# A nanobody at the edge of a PylC N-terminal domain

A methionine opens the chain of our target, and it sits right in the binding site, offering a flexible, hydrophobic side chain beside a stretch of β-strand and neighboring helices. The target was a PylC N-terminal domain-containing protein from Mucilaginibacter, possibly just one domain of it, and the binder was a nanobody of 119 residues. Every structure and outcome here came from computer prediction rather than measurement.

Target sequence: MKVLITGASSAAAYQLKSKIGAQQVILGDYTDLPGVMLQSGQMIKLPEPADPAYVHKILSLCMDRGITHVYTTQQTEFELLHQANQLFEEYGINILAATDEIR

Starting nanobody: QVKLEESGGGLVQAGRSLRLSCAASEHTFSKLTMGWFRQAPGKERESVAVIVSKGDRTSYADSVKGRFTISRDNAKKTLYLQMNSLKPEDTAVYYCAASRGVSLIFDSWGQGTQVTVSS

Co-folded model of the target and the binder:
């Protein structure tokens, strides 16, 4: 099982990563990432939540990388993806809110 | 927290097999995502295998694929790890872990069982 955590520069993302283990975790952010982080291959650029194709692009990214769990660090990300939760479940992808996991 | 107790560790020759068990004290065991983790001396703890609550999806570290099999018996509230074709590199403390629901954030851990594989 492989994990995507959004909001790669946030404290919440790193807190979650420490609880799951680094070798099965990809960090991603739709904002500009430092070039050093992208070059390391440990972080990826995500589609923006405002993109009309956001849900499709996240689904395609998950399928391409074998991601089974998405931990969203922003409420907008969670709300958009969870509205399509049945679609993600059909592909074996679980959408989770980071705020529920790190109290 | 779920109480977890591992058993079945020991000293074994390379190429042989060992089966680990993890007894859980949770009456809602069938709703737990379960996993095996290991930590070798001087290394970070790593995920070995994970099984979803229904038992129909599993995942393995690349280093153990084809050799290790995770399984669960919900009636006995027990998690298993069948370890075949053991290598010295498999030497580690093995931990049973649990998470509620579909989350991979494991918040319940056993004390661990030592597995030592000699050449």
């Amino acid at each position: 099982m492989k994990v995507l955590i959004t909001g790669a520069s946030s404290a919440a993302a790193y807190q979650l990563k420490s609880k799951i283990g680094a070798q099965q975790v990809i960090l991603g952010d739709y904002t500009d990432l430092p070039g050093v982080m992208l070059q390391s291959g440990q972080m990826i650029k995500l589609p923006e939540p405002a993109d009309p194709a956001y849900v499709h692009k996240i689904l395609s990214l998950c399928m391409d990388r074998g991601i089974t769990h998405v931990y969203t660090t922003q409420q907008t990300e969670f709300e958009l993806l969870h509205q399509a939760n049945q679609l993600f479940e059909e592909y074996g992808i679980n959408i989770l809110a980071a705020t529920d996991e790190i109290r | 927290q779920v109480k977890l107790e591992e058993s079945g560790g020991g000293l074994v020759q390379a190429g042989r097999s060992l089966r680990l068990s993890c007894a859980a004290s949770e009456h809602t065991f069938s709703k737990l995502t379960m996993g095996w983790f290991r930590q070798a001396p001087g290394k970070e703890r790593e995920s070995v295998a994970v099984i979803v609550s229904k038992g129909d999806r599993t995942s393995y570290a690349d280093s153990v694929k084809g050799r290790f099999t995770i399984s669960r018996d919900n009636a006995k509230k027990t998690l298993y790890l069948q370890m075949n074709s053991l290598k010295p590199e498999d030497t580690a403390v093995y931990y049973c872990a649990a998470s509620r629901g579909v989350s991979l954030i494991f918040d319940s851990w056993g004390q661990g069982t030592q597995v030592t594989v000699s050449s």

Numbering runs sequentially along each chain and follows no antibody scheme. At the start, the nanobody's CDR2 loop touched target Met1 through Val50, Val52 and Ser59, and reached target Gly92 through Arg57. Its CDR3 loop laid residues 102 to 105 against the target's strands and an adjacent helix. Each variant was made from, and compared with, the best design up to that point, which we will call the parent sequence.

## CDR3 along the target strand

The first variant combined S103N and L104Y in CDR3, and its predicted affinity was far lower. Binder Ser103 had hydrogen-bonded to target Tyr71 and Glu101, while Leu104 had rested against target Met1 and His69, its backbone bonded to Tyr71. The model could no longer place the nanobody reliably. Both new side chains are larger and may have crowded the strand, but their effects could not be separated.

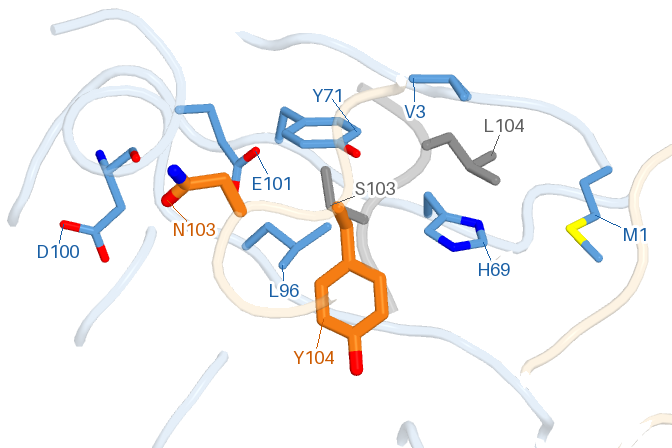
S103N and L104Y are overlaid on the earlier pose near target Met1, His69, Tyr71 and Glu101, with old side chains gray, new ones orange and target residues blue. The close-ups each come from a single predicted structure, whose polar contacts are dashed; the text counts only contacts that most of the models share.

V102I with I105T, also in CDR3, was computed to be strongly unfavorable. Binder Val102 had touched target Asn94 and made a backbone hydrogen bond to His69. Ile105 had lain among target Leu16, Lys19, Ile20, Tyr71 and Glu101, where a polar threonine would offer less hydrophobic surface. No dependable complex emerged, and either substitution could have been responsible.

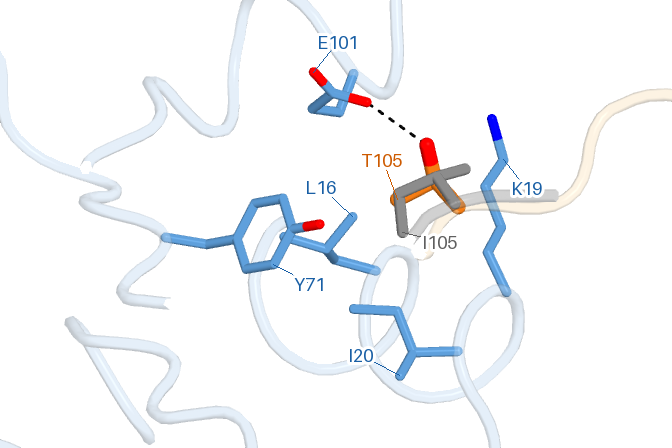
I105T is shown among target Leu16, Lys19, Ile20, Tyr71 and Glu101.

L104E came on its own and was much less likely to bind, by the model. It put a carboxylate where leucine had met target Met1 and His69, and the binding arrangement became uncertain. Burying a charge means stripping away its water, which is probably too costly in this spot.

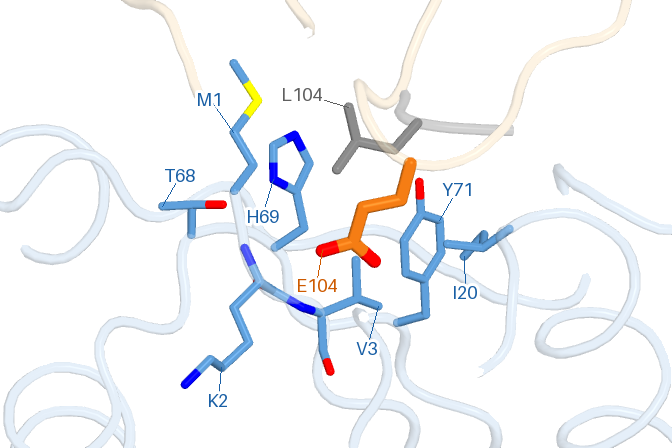
L104E is overlaid on the earlier pose near target Met1, Val3, His69 and Tyr71.

The pairing of L104N and I105V was expected to hurt badly, and it yielded no trustworthy complex. Asparagine is close to leucine in size but brings a polar amide to target Met1, while valine trims a carbon from the side chain facing target Ile20. The amide looked the likelier problem, although the pair could not prove it.

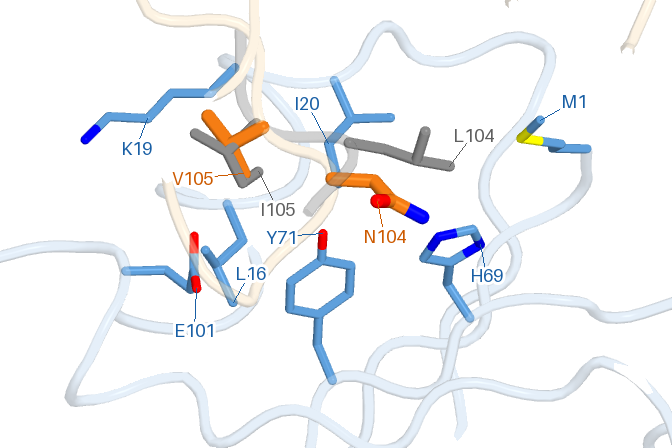
L104N and I105V are overlaid on the earlier pose with target Met1, Ile20, His69 and Tyr71.

With V102M alone, predicted affinity fell sharply, and the nanobody's position was left unresolved. Valine branches close to the backbone and favors an extended chain, which may have supported its hydrogen bond to target His69. Methionine keeps the hydrophobicity but is longer and more flexible, so shape seemed to matter beside target Asn94.

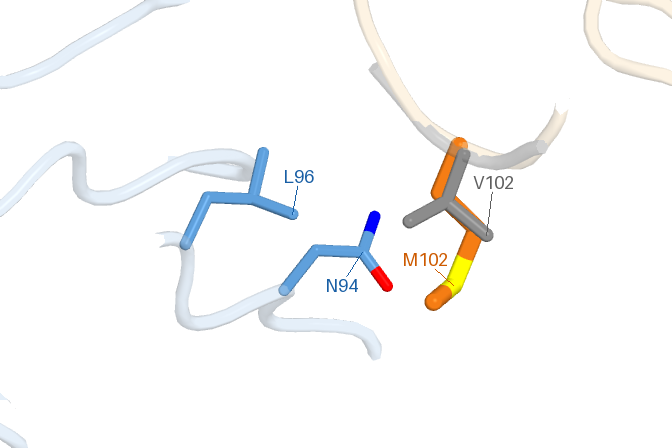
V102M is shown beside target Asn94 and Leu96.

S103G together with I105P was computed to be very unfavorable. Glycine removed the hydroxyl that had bonded to target Tyr71 and Glu101, and proline replaced the isoleucine facing the helix. One loosens the backbone and the other constrains it, so the loop may have changed shape, but there was no reliable structure to inspect.

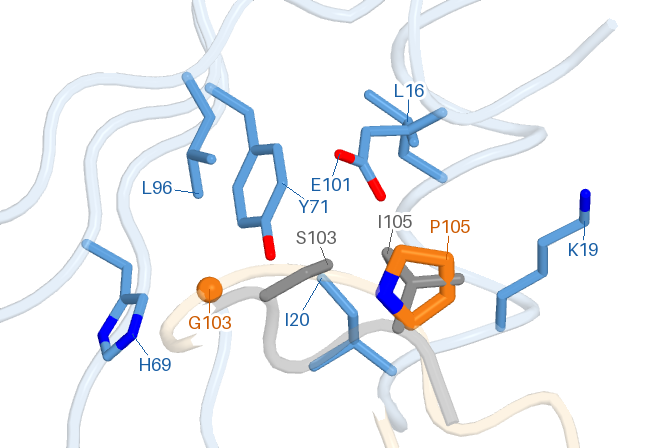
S103G and I105P are overlaid on the earlier pose near target Ile20, Tyr71 and Glu101.

## CDR2 and the acidic helix

In CDR2, R57G was expected to hurt. Binder Arg57 had hydrogen-bonded to the backbone of target Gly92, in a loop just past a helix. Glycine has no side chain to reach that far, and the model became unsure of the whole arrangement.

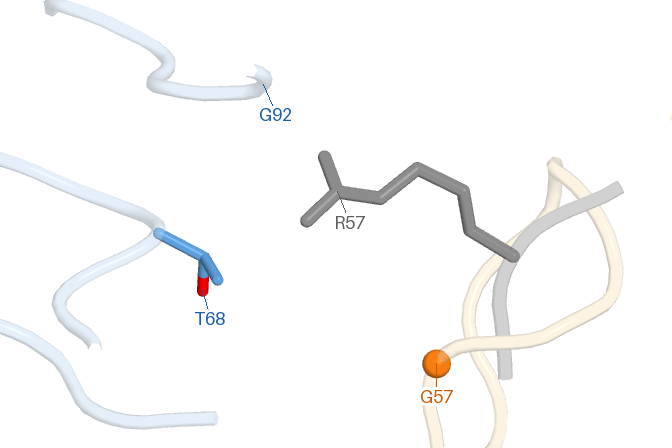
R57G is shown with target Thr68 and Gly92.

G55R, in the same loop, was computed to be favorable. Binder Gly55 had made no consistent contact, whereas the arginine hydrogen-bonded to the backbone of target Glu89. Binder Lys54 also gained a salt bridge to Glu89, and Val102 came against target Leu96. Extra positive charge plausibly suited a helix carrying both Glu89 and Glu90. This variant became the parent sequence.

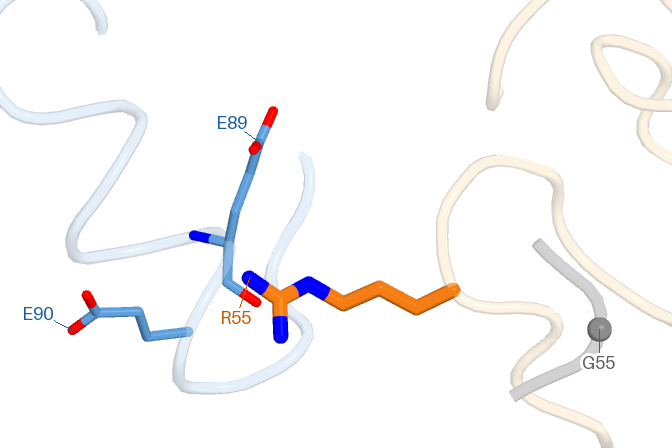
G55R is shown near target Glu89 and Glu90, with the old binder laid onto the new pose.

## Where the two loops meet the target

Back in CDR3, L104V and I105V together gave higher predicted affinity. Binder Val104 kept the contacts with target Met1 and His69 and the backbone bond to Tyr71. Val105 stayed against target Lys19, Ile20 and Glu101 and added Tyr71. Elsewhere, binder Arg57 gained a hydrogen bond to the backbone of target Glu89, while Ser59 lost its close fit against Met1. Smaller, strand-favoring side chains may have seated the loop better, though neither could take sole credit. Both were carried forward.

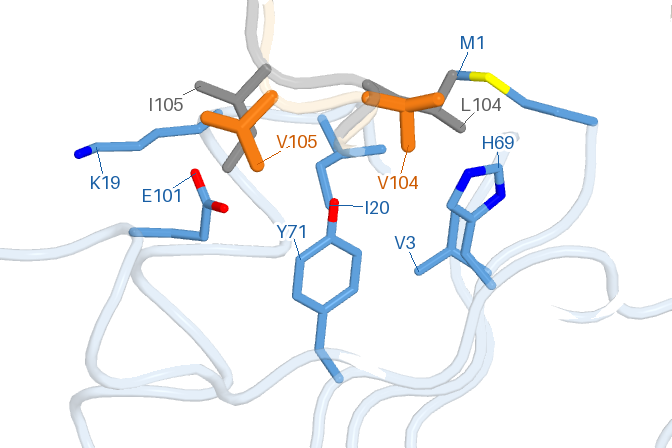
L104V and I105V are shown with target Met1, Ile20, His69, Tyr71 and Glu101.

K54R in CDR2 left predicted affinity essentially unchanged. The arginine still lay against target Glu89 but lacked lysine's salt bridge. Keeping a positive charge nearby may have been enough, and the parent sequence retained lysine.

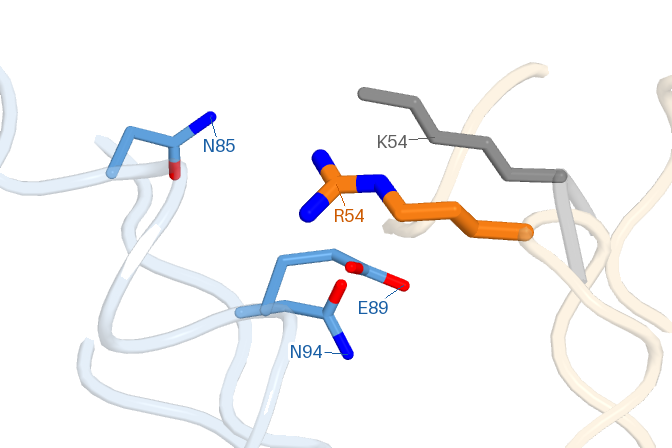
K54R is shown near target Asn85, Glu89 and Asn94.

S103G, now by itself, was computed to be about neutral and was not adopted. The hydrogen bonds to target Tyr71 and Glu101 disappeared, the glycine only grazed those residues and Leu96, and binder Val105 lost contact with Tyr71. Evidently the serine's bonds were dispensable here. That cast suspicion on the proline in the earlier pair, although the parent sequence had since changed.

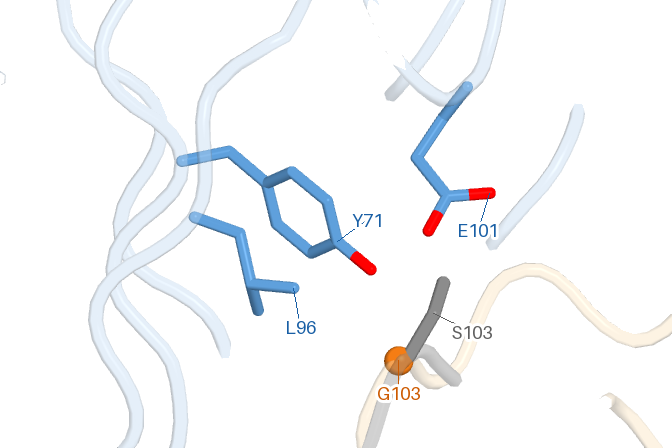
S103G is shown with target Tyr71, Leu96 and Glu101.

The variant carrying V102H and V105L was far less likely to bind, by the model, which found no settled placement for it. Histidine brought a polar ring to target Asn94 and Leu96, and leucine brought a longer side chain to Lys19 and Ile20. Both gave up valine's branching next to the backbone, and either might have disturbed the fit.

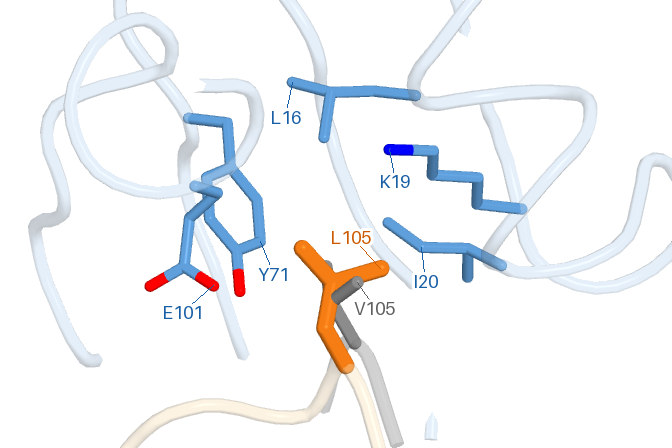
V105L is shown among target Leu16, Lys19, Ile20, Tyr71 and Glu101.

R57E lowered predicted affinity drastically. Binder Arg57 had been bonding to the backbone of target Glu89 and leaning on Gly92, and no credible complex survived its replacement. Glutamate cannot donate that hydrogen bond, and it was probably repelled by Glu89 and Glu90 as well.

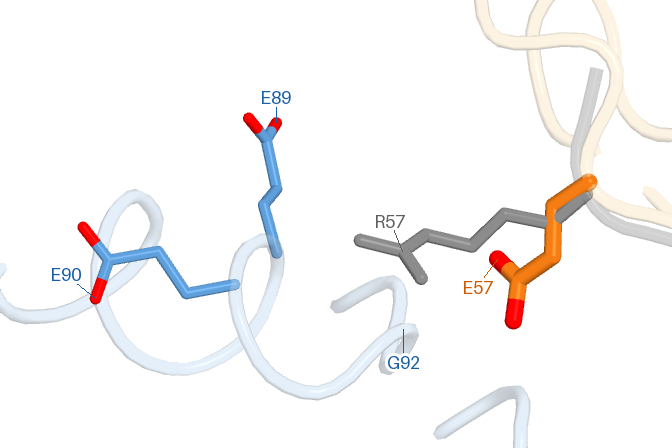
R57E is overlaid on the earlier pose near target Glu89, Glu90 and Gly92.

S59A, also in CDR2, was computed to be unfavorable. Serine had hydrogen-bonded to the backbone of target Met1, and alanine made no lasting contact. Binder Arg57 gained a bond to the backbone of target Glu90, but that apparently did not make up for the missing hydroxyl.

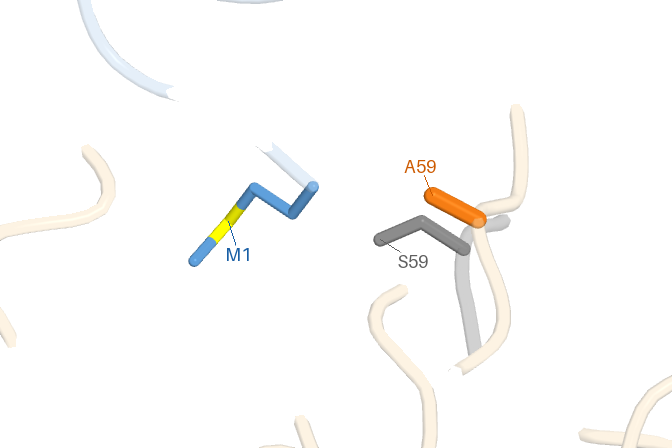
S59A is shown beside target Met1.

Combining R57Y and V104Y was expected to hurt severely. One tyrosine removed the positive charge near target Glu89, and the other put a broad ring where valine had fitted against Met1 and His69. Both were plausible liabilities, and the prediction was too uncertain to distinguish them.

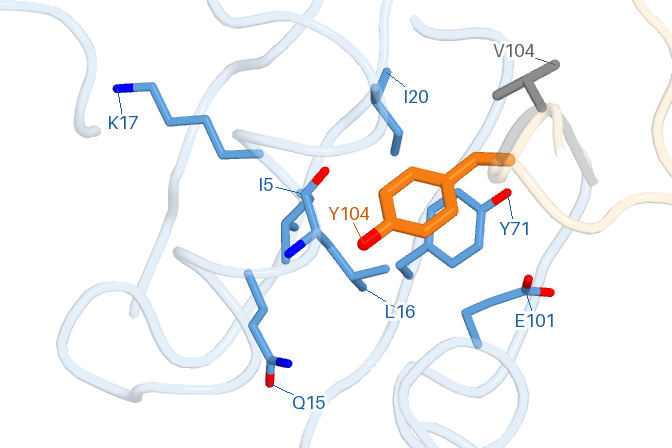
V104Y is overlaid on the earlier pose near target Leu16, Ile20, Tyr71 and Glu101.

S103T was more likely to bind, by the model. Threonine preserved the hydrogen bonds to target Tyr71 and Glu101 and added a snug contact with Glu101. Since glycine had been tolerated here, the gain probably came from the added methyl group, through packing or a firmer extended backbone. Thr103 joined the parent sequence.

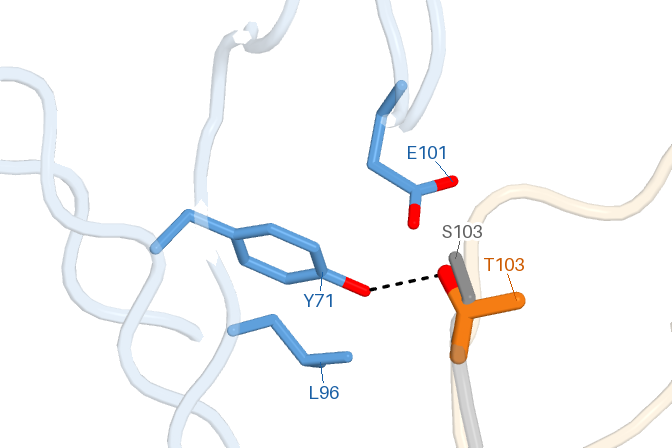
S103T is shown with target Tyr71, Leu96 and Glu101.

For V105T, predicted affinity was lower. The threonine still touched target Ile20, Tyr71 and Glu101, and even hydrogen-bonded to Glu101, but it lost Lys19. Because the two side chains are nearly the same shape, this suggested that hydrophobic surface was worth more here than an extra polar bond.

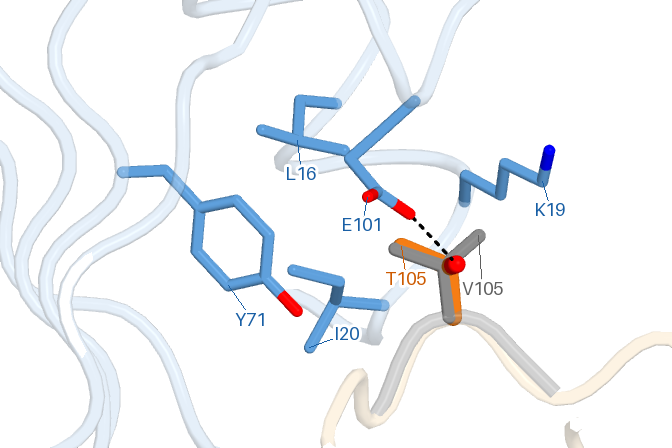
V105T is shown among target Leu16, Lys19, Ile20, Tyr71 and Glu101.

R55W with S59R in CDR2 was computed to be highly unfavorable and gave no clear binding arrangement. Binder Arg55 had by then been only brushing target Glu89 and Glu90, though its charge may still have counted. Ser59 had both touched and hydrogen-bonded to target Met1, where arginine might have been too bulky. Neither explanation was tested separately.

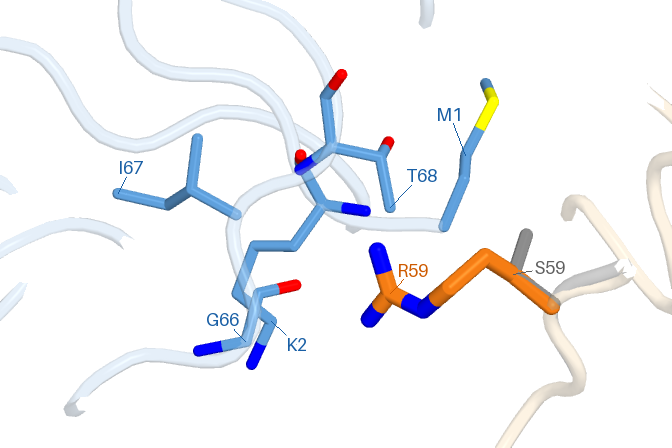
S59R is overlaid on the earlier pose near target Met1, Lys2 and Thr68.

R55K and V104F made a variant much less likely to bind, by the model, again without a dependable structure. Lysine conserved the charge at a lightly engaged position, whereas phenylalanine enlarged a side chain nestled against target Met1, His69 and Tyr71. Crowding by the ring was the more natural inference, though it remained unproven.

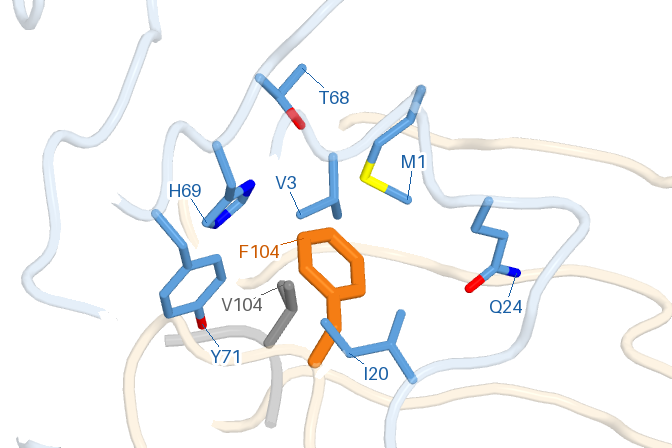
V104F is shown with target Met1, Val3, Ile20, His69 and Tyr71.

## The whole interface

The best design carried G55R, S103T, L104V and I105V. Its predicted affinity was far higher than that of the starting nanobody, and its interface was modelled with confidence.

Final nanobody: QVKLEESGGGLVQAGRSLRLSCAASEHTFSKLTMGWFRQAPGKERESVAVIVSKRDRTSYADSVKGRFTISRDNAKKTLYLQMNSLKPEDTAVYYCAASRGVTVVFDSWGQGTQVTVSS

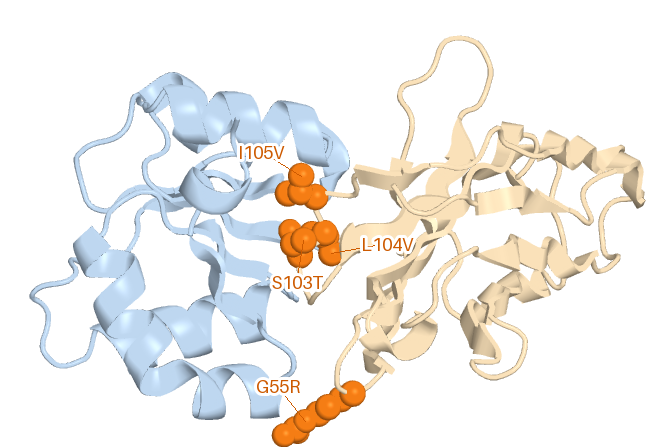
The final complex is shown with the target pale blue, the binder pale orange and side chains that differ from the start as orange spheres.

The predictions favored a compact CDR3 whose backbone bonds to target His69 and Tyr71. That meant valine at binder position 102, threonine at 103 toward target Glu101, and valines at 104 and 105 against target Met1 and Ile20, respectively. In CDR2, they favored positive side chains at 54, 55 and 57 facing the helix that bears target Glu89, and a small hydroxyl at 59 for the backbone of Met1.

They argued against negative charge at binder positions 57 and 104, methionine at 102, a polar side chain at 105, and removing the hydrogen-bonding groups at 57 or 59. Aromatic rings at 104 and proline at 105 also looked best avoided, although those appeared only alongside other substitutions.